Designing a minibinder for an MBL fold metallo-hydrolase

This site asks a binder to cover greasy strand residues while also satisfying the histidines, serines and threonines around them. Covering a hydrophobic side chain is usually favorable, but taking water away from a polar group is costly unless a new partner replaces it. Here a 67-residue minibinder meets the site with two of its helices.

The target is an MBL fold metallo-hydrolase from Alteromonadales: MIVGLFCTHVNAQSQSLELEAVSVSKNVYSVTSPFYGRPTVENKGWNSNSHFIVTTQGVLVFDTGSSEHIGNAIIAAVKRVTEQPIRWVVNSHSHADHWLGNAAFAKLGAELISTSLSAETMKSDGSVDVKAFFNMTKGATGESTLAIPTSTSPYFW

The starting binder is: SDEEAIEKFLEVVFRTHIPRDVEDEEERKEMFRSMLYIFEFFFKEIFGTDVDEEEIISFFEEFLEEQ

All structures and all changes in binding described here are computed, and none has been checked by measurement. Mutations are always in the binder, and each variant is made from, and compared with, the best design so far.

Variant 1. What happens when helix 1 takes A5W and V12M together? Result: Predicted binding is greatly reduced. In the starting design, A5 rests on the target's I53, and V12 on its V24 and H51. The variant cannot be placed on the target with confidence, so its contacts are unknown. The larger side chains may not fit against these strands, but neither can be blamed individually.

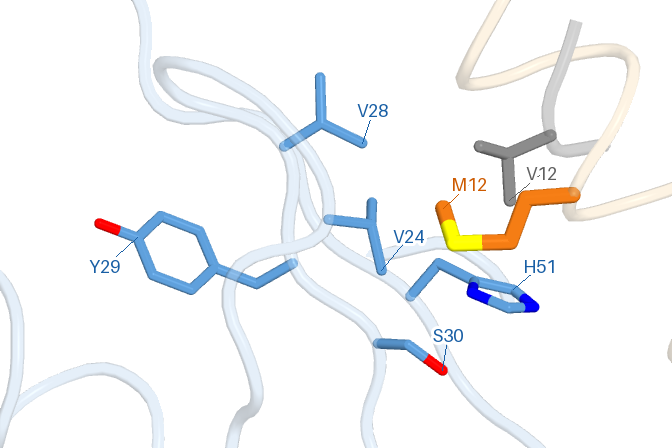
V12M near target V24, V28 and H51, with the old side chain gray, the new one orange and target residues blue. These views use one predicted model apiece and draw its polar contacts as dashes; the text goes by what most predictions agree on, which may be fewer bonds.

Variant 2. Does shortening an acid in helix 2, E27D, make a difference? Result: Predicted binding is essentially unchanged. E27 only grazes the target's H93 and H95, whereas aspartate lies against both and hydrogen bonds to H95. That exposed bond may be worth little more than the bonds to water it replaces. The starting design stays.

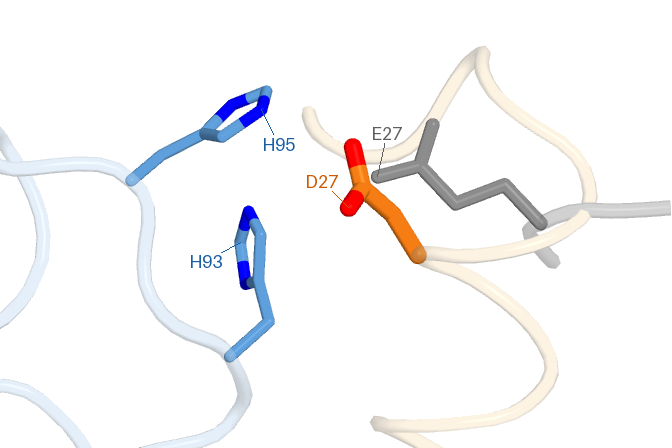
E27D beside target H93 and H95.

Variant 3. How does S34E, in helix 2, fare? Result: Predicted affinity is higher. Serine hardly reaches the target's T115, while glutamate lies against it and hydrogen bonds to both T115 and S118. A longer side chain ending in a carboxylate seems well matched to these hydroxyl-bearing residues. S34E is carried forward.

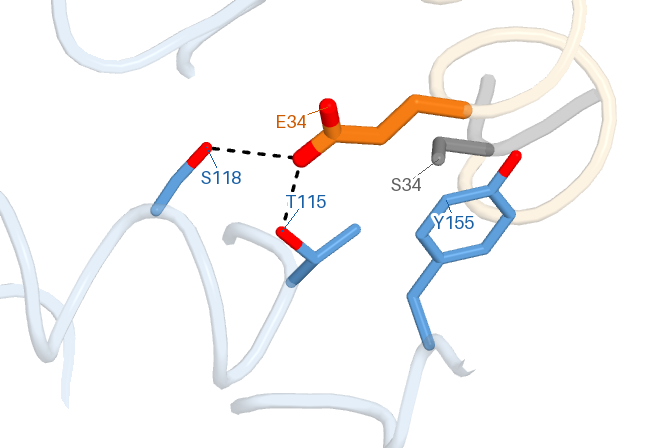
S34E with target T115, S118 and Y155.

Variant 4. What does V13T do in helix 1? Result: It comes out far behind in the prediction. Valine sits against the target's F62, and the similarly shaped threonine touches both F62 and H51. Swapping a methyl for a hydroxyl probably leaves a polar group poorly satisfied in a greasy spot. The binder's H17 also loses its packing against target H51, and its D2 loses part of its hold on target T55 and T56.

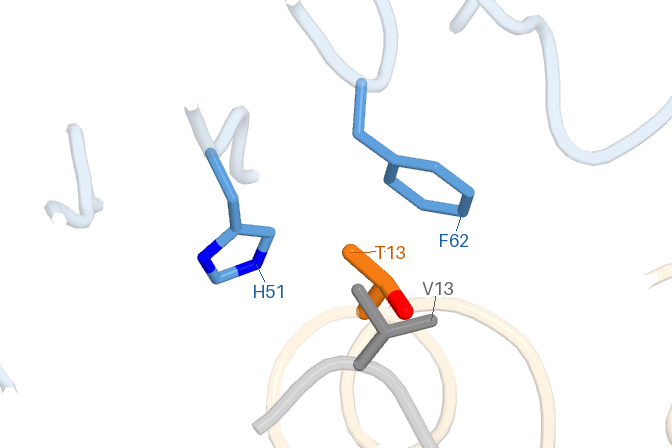
V13T next to target H51 and F62.

Variant 5. What is the effect of E34T? Result: The mutation is predicted to be harmful. Glutamate's hydrogen bonds to the target's T115 and S118 disappear, and threonine finds no lasting partner. Since serine also does less well here, a short polar side chain apparently cannot span the gap. E34 stays.

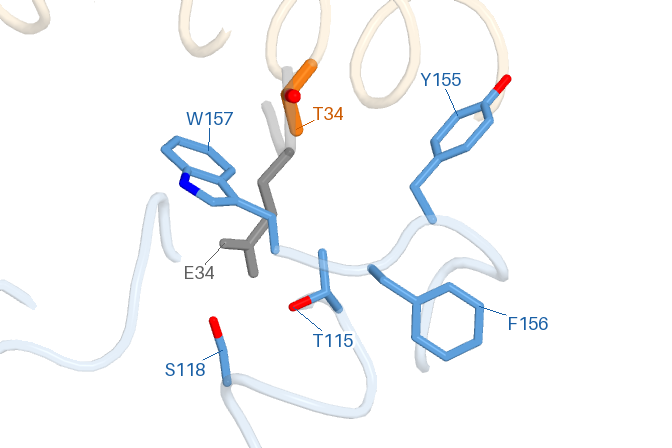
E34T with target T115, S118 and Y155.

Variant 6. What follows from adding a hydroxyl in helix 2 with F39Y? Result: The variant is inferior by the score. F39 lies against the target's F62 and V90, but tyrosine keeps no stable contact, and the binder's M35 parts from target S92. The hydrophobic patch probably offers the hydroxyl neither room nor a partner.

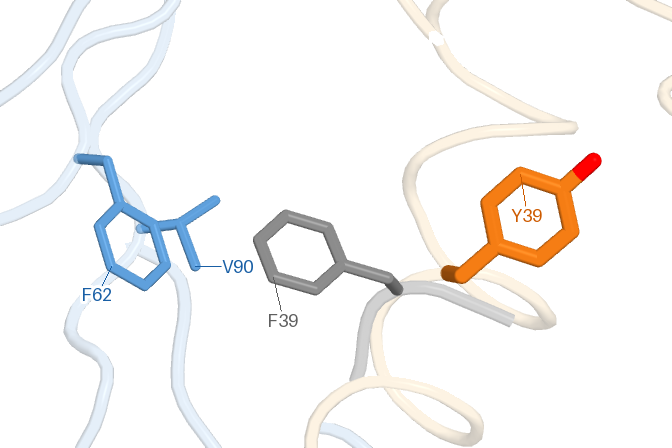
F39Y near target F62 and V90.

Variant 7. How do F9M, T16R and M35Y work together? Result: Predicted affinity is much lower. F9 nestles among the target's V28, H51, F52, I53, L60 and F62, and methionine gives up V28, F52 and F62. Arginine at 16 only brushes the target, as threonine does, and tyrosine at 35 keeps methionine's contacts with target F62 and S92. The lost ring at 9 is a plausible cause, though this variant does not isolate it.

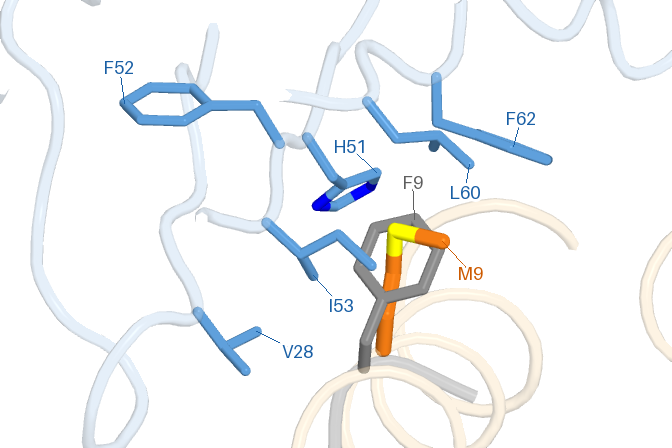
F9M among target V28, H51, F52, I53, L60 and F62.

Variant 8. What about F9I on its own? Result: Predicted binding is sharply reduced. Isoleucine keeps the target's H51, F52, I53 and F62 but misses V28 and L60, and the binder's I6 and H17 lose packing too. Hydrophobicity alone is evidently not enough, and the broad phenyl ring probably fills this space better than a short, branched chain.

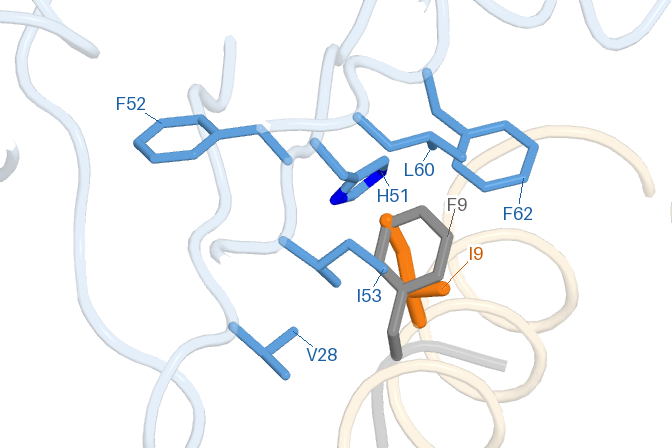
F9I among target V28, H51, F52, I53, L60 and F62.

Variant 9. What comes of R33K, F42Y and F43V, all in helix 2? Result: The variant is far inferior by the score. Position 33 has no lasting target contact either way. Tyrosine at 42 stays against the target's I113 and S153 and adds hydrogen bonds to the backbone of S151 and T152, while valine at 43 loses phenylalanine's contact with target L60. The new bonds may not repay the lost packing, but the effects cannot be separated.

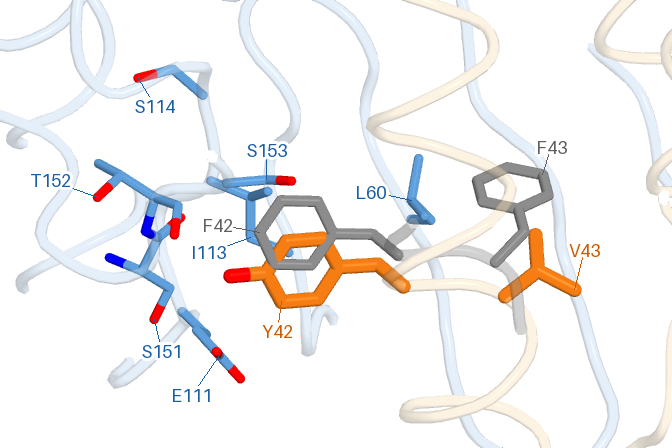
F42Y and F43V with target L60, I113, S151, T152 and S153.

Variant 10. Where do D2W, M35I and Y37E leave the design? Result: It comes out behind in the prediction. Tryptophan at 2 trades aspartate's hydrogen bonds to the target's T56 for contact with N27 and V54, and the binder's A5, I6 and K8 lose contacts nearby. Isoleucine at 35 keeps methionine's partners, while position 37 moves from target S153 and Y155 to F156. A dislodged start of helix 1 is one possible explanation.

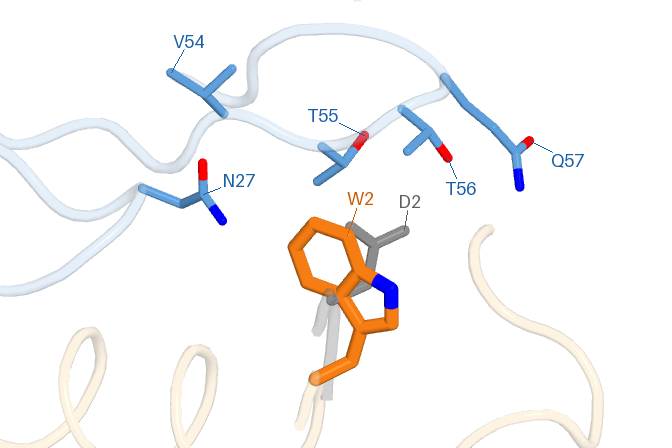
D2W near target N27, V54, T55 and T56.

Variant 11. How does the binder respond to A5S, I6E and R33K? Result: The set is predicted to be harmless, with no clear gain. A5 and I6 both lean on the target's I53. Serine instead hydrogen bonds to the backbone of target K26, and glutamate only skims I53. Lysine at 33 finds target W157, while the binder's D2 loses its bonds to target T56. Gains and losses may cancel, and the mutations are not kept.

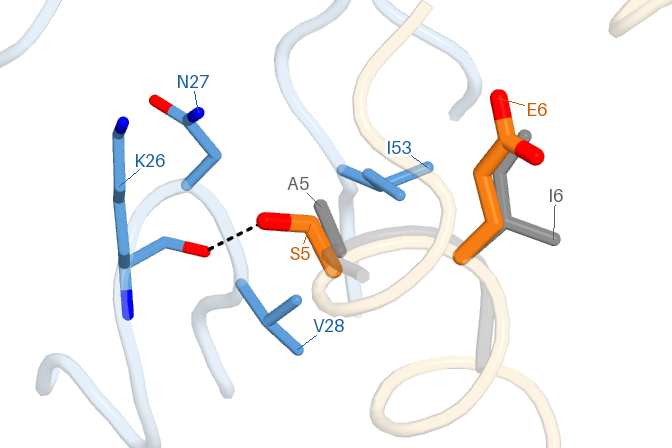
A5S and I6E beside target K26, V28 and I53.

Variant 12. What does pairing D2E with Y37H do? Result: Predicted binding is improved. Glutamate preserves aspartate's contacts with the target's T55 and T56, hydrogen bonds included. Histidine gives up tyrosine's packing on target S153 and Y155 and has no firm partner in this model, although later models show it bonding to S153 and the backbone of P154. The immediate contacts do not explain the gain. Both mutations are carried forward.

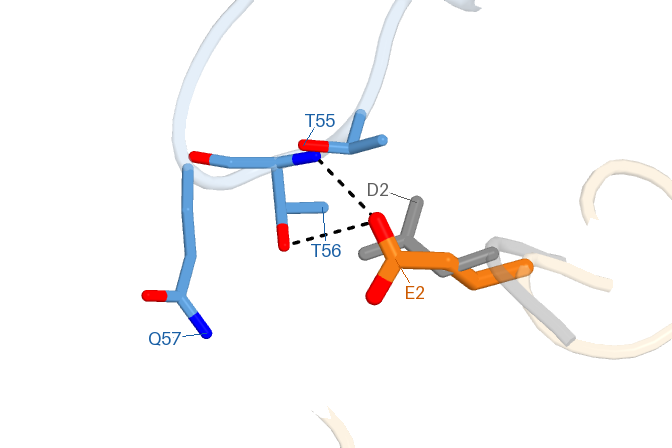
D2E with target T55, T56 and Q57.

Variant 13. What is the combined effect of T16D, D21E and M31L? Result: The variant is superior by the score. T16 scarcely meets the target's H51, whereas aspartate hydrogen bonds to N49 and H51. D21 only grazes target H98, but the longer glutamate bonds to it and lies against H93, despite the like charge of target D97 nearby. Leucine at 31 keeps methionine's contact with H93, and the binder's H17 gains a bond to target S92. Carboxylates that reach these hydrogen bond donors plausibly help, though the credit is shared. All three are kept.

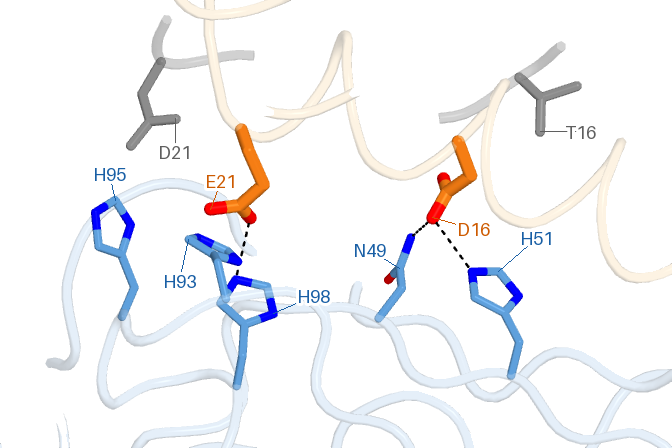
D21E and T16D with target N49, H51, H93 and H98, the old binder laid onto the new pose.

Variant 14. How do K29E, F42L and E45K perform in helix 2? Result: Predicted affinity falls a long way. Position 29 stays clear of the target, and lysine at 45 gains a salt bridge to target E111. Leucine at 42 retains the target's L60, V90 and I113 but loses W88, and the binder's H37 loses its hydrogen bonds. An exposed salt bridge may be poor compensation for an aromatic ring, although neither change is tested alone.

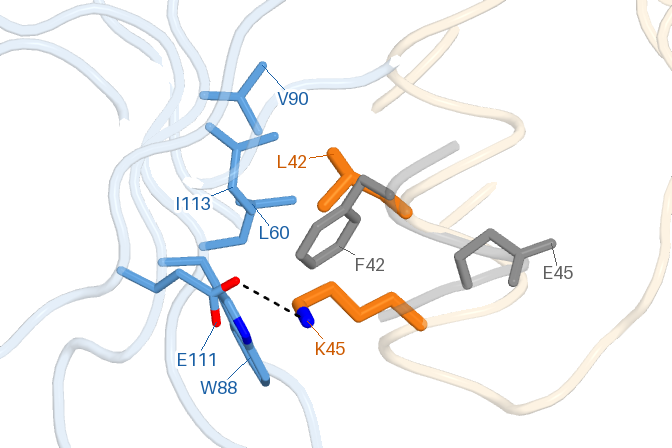
F42L and E45K with target L60, W88, V90, E111 and I113.

Variant 15. What happens with I6L and E21Q? Result: The pair is predicted to be very harmful. Leucine touches the target's I53 just as isoleucine does. Glutamine removes the like charge near target D97, but loses the hydrogen bond to H98 and the contact with H93. The binder's D16 and H17 also lose their bonds to target H51 and S92, respectively. This suggests that the carboxylate at 21 supports a wider polar network, though I6L may contribute.

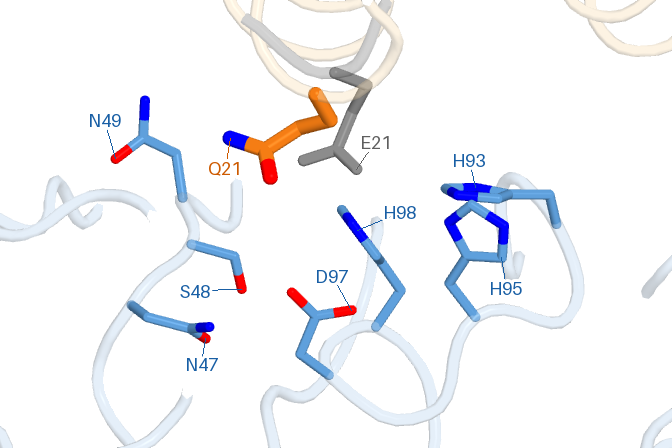
E21Q near target H93, D97 and H98.

Variant 16. What does a charge reversal in helix 2, E30R, bring? Result: Predicted binding is reduced. Glutamate has only a glancing contact with the target's Y155, and arginine an equally faint one with L117. Farther away, the binder's H17 parts from target S92, and its R20 loses a bond to the backbone of target F35. The contacts at 30 itself do not account for the drop.

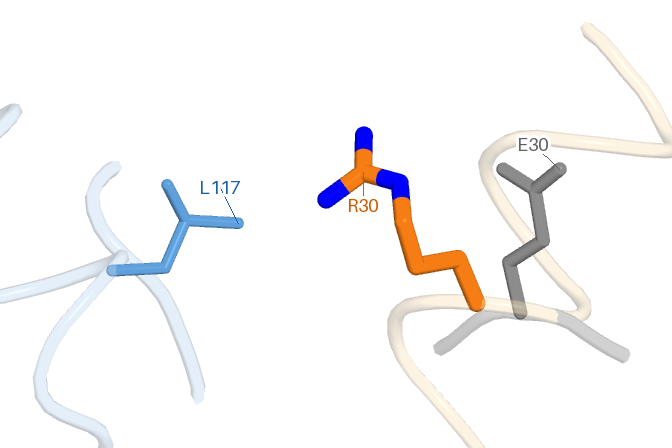
E30R beside target L117.

Variant 17. And if E2R and R20L accompany E30R? Result: The variant ends up well behind in the prediction. R20 hydrogen bonds to the target's Y36 and to the backbone of S33, F35 and N47, while leucine, which has no side-chain donors, falls out of contact. Arginine at 2 loses glutamate's hold on target T55 and T56, and position 30 stays peripheral. The drop exceeds that for E30R alone, suggesting a further cost from one or both added mutations.

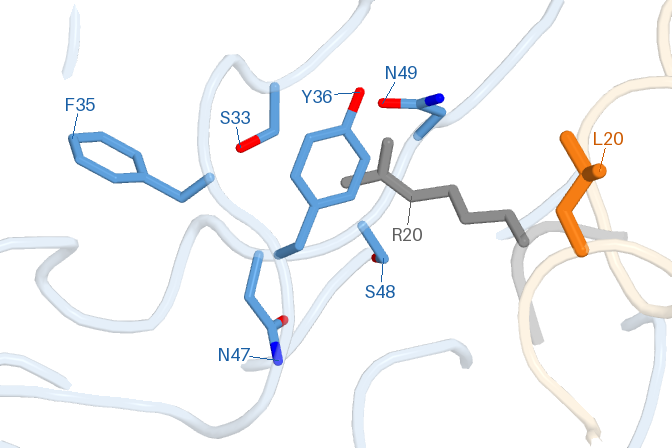
R20L with target S33, F35, Y36 and N47.

Variant 18. What do E21G, E34Q and F41L do as a group? Result: Predicted affinity is far lower. Glycine has no side chain to reach the target's H93 and H98. Glutamine at 34 matches glutamate in length, yet loses the bonds to target T115 and S118, hinting that charge matters as well as reach. Leucine at 41 leaves phenylalanine's place against target I113, T152 and S153 for Y155. Any of these losses could contribute.

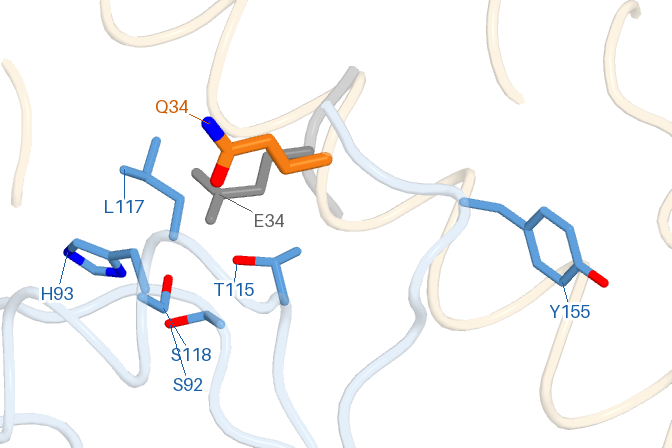
E34Q near target T115, L117, S118 and Y155.

Variant 19. How does the design fare with H17L, E21Y and M35Q? Result: It is markedly inferior by the score. H17 touches the target's F62 and H98 and hydrogen bonds to S92, which leucine merely brushes. Tyrosine at 21 swaps the bond to H98 for one to the backbone of target N49. Glutamine at 35 bonds to the backbone of S92 but leaves F62, and the binder's E34 loses its bonds to target T115 and S118. The new bonds apparently cannot make up for the disrupted ones.

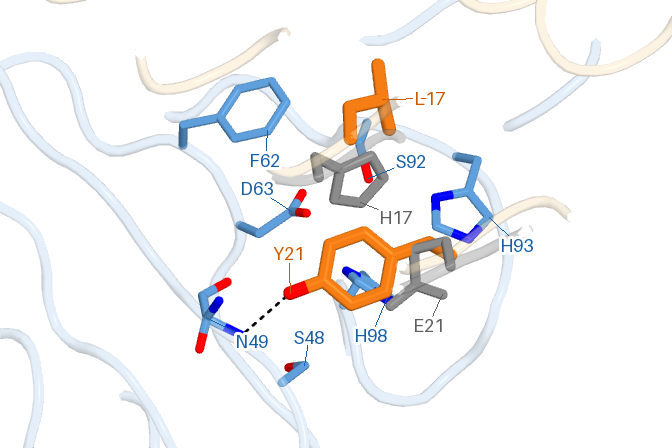
E21Y and H17L with target N49, F62, S92, H93 and H98.

The best design overall is variant 13, which carries D2E, T16D, D21E, M31L, S34E and Y37H. Its interface is modelled with confidence, and its predicted binding is greatly improved over the start.

Its sequence is: SEEEAIEKFLEVVFRDHIPREVEDEEERKELFREMLHIFEFFFKEIFGTDVDEEEIISFFEEFLEEQ

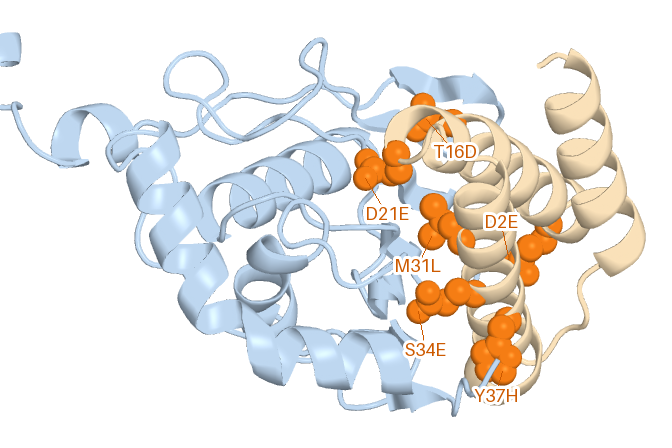
The final complex, with the target pale blue, the binder pale orange and side chains that differ from the start as orange spheres.

What does this target want from a binder? The predictions favor a hydrophobic center over the target's I53, L60, F62, W88, V90 and I113. Single mutations support phenylalanine at binder positions 9 and 39 and valine at 13. Phenylalanines at 41, 42 and 43 also seem worth keeping, though they are changed only in combinations.

Around that center, the predictions favor polar side chains that reach their partners. The clearest case is the binder's E34, which bonds to target T115 and S118. With less direct evidence, they favor binder D16 for target N49 and H51, E21 for H98, H17 for S92, and R20 for the loop around F35 and Y36.

The predictions argue against hydroxyls at binder positions 13 and 39, a smaller side chain at 9, a short one at 34, arginine at 30, and added bulk at 5 and 12 together. A new hydrogen bond or salt bridge does not by itself bring a predicted gain, especially when existing packing is lost along the way.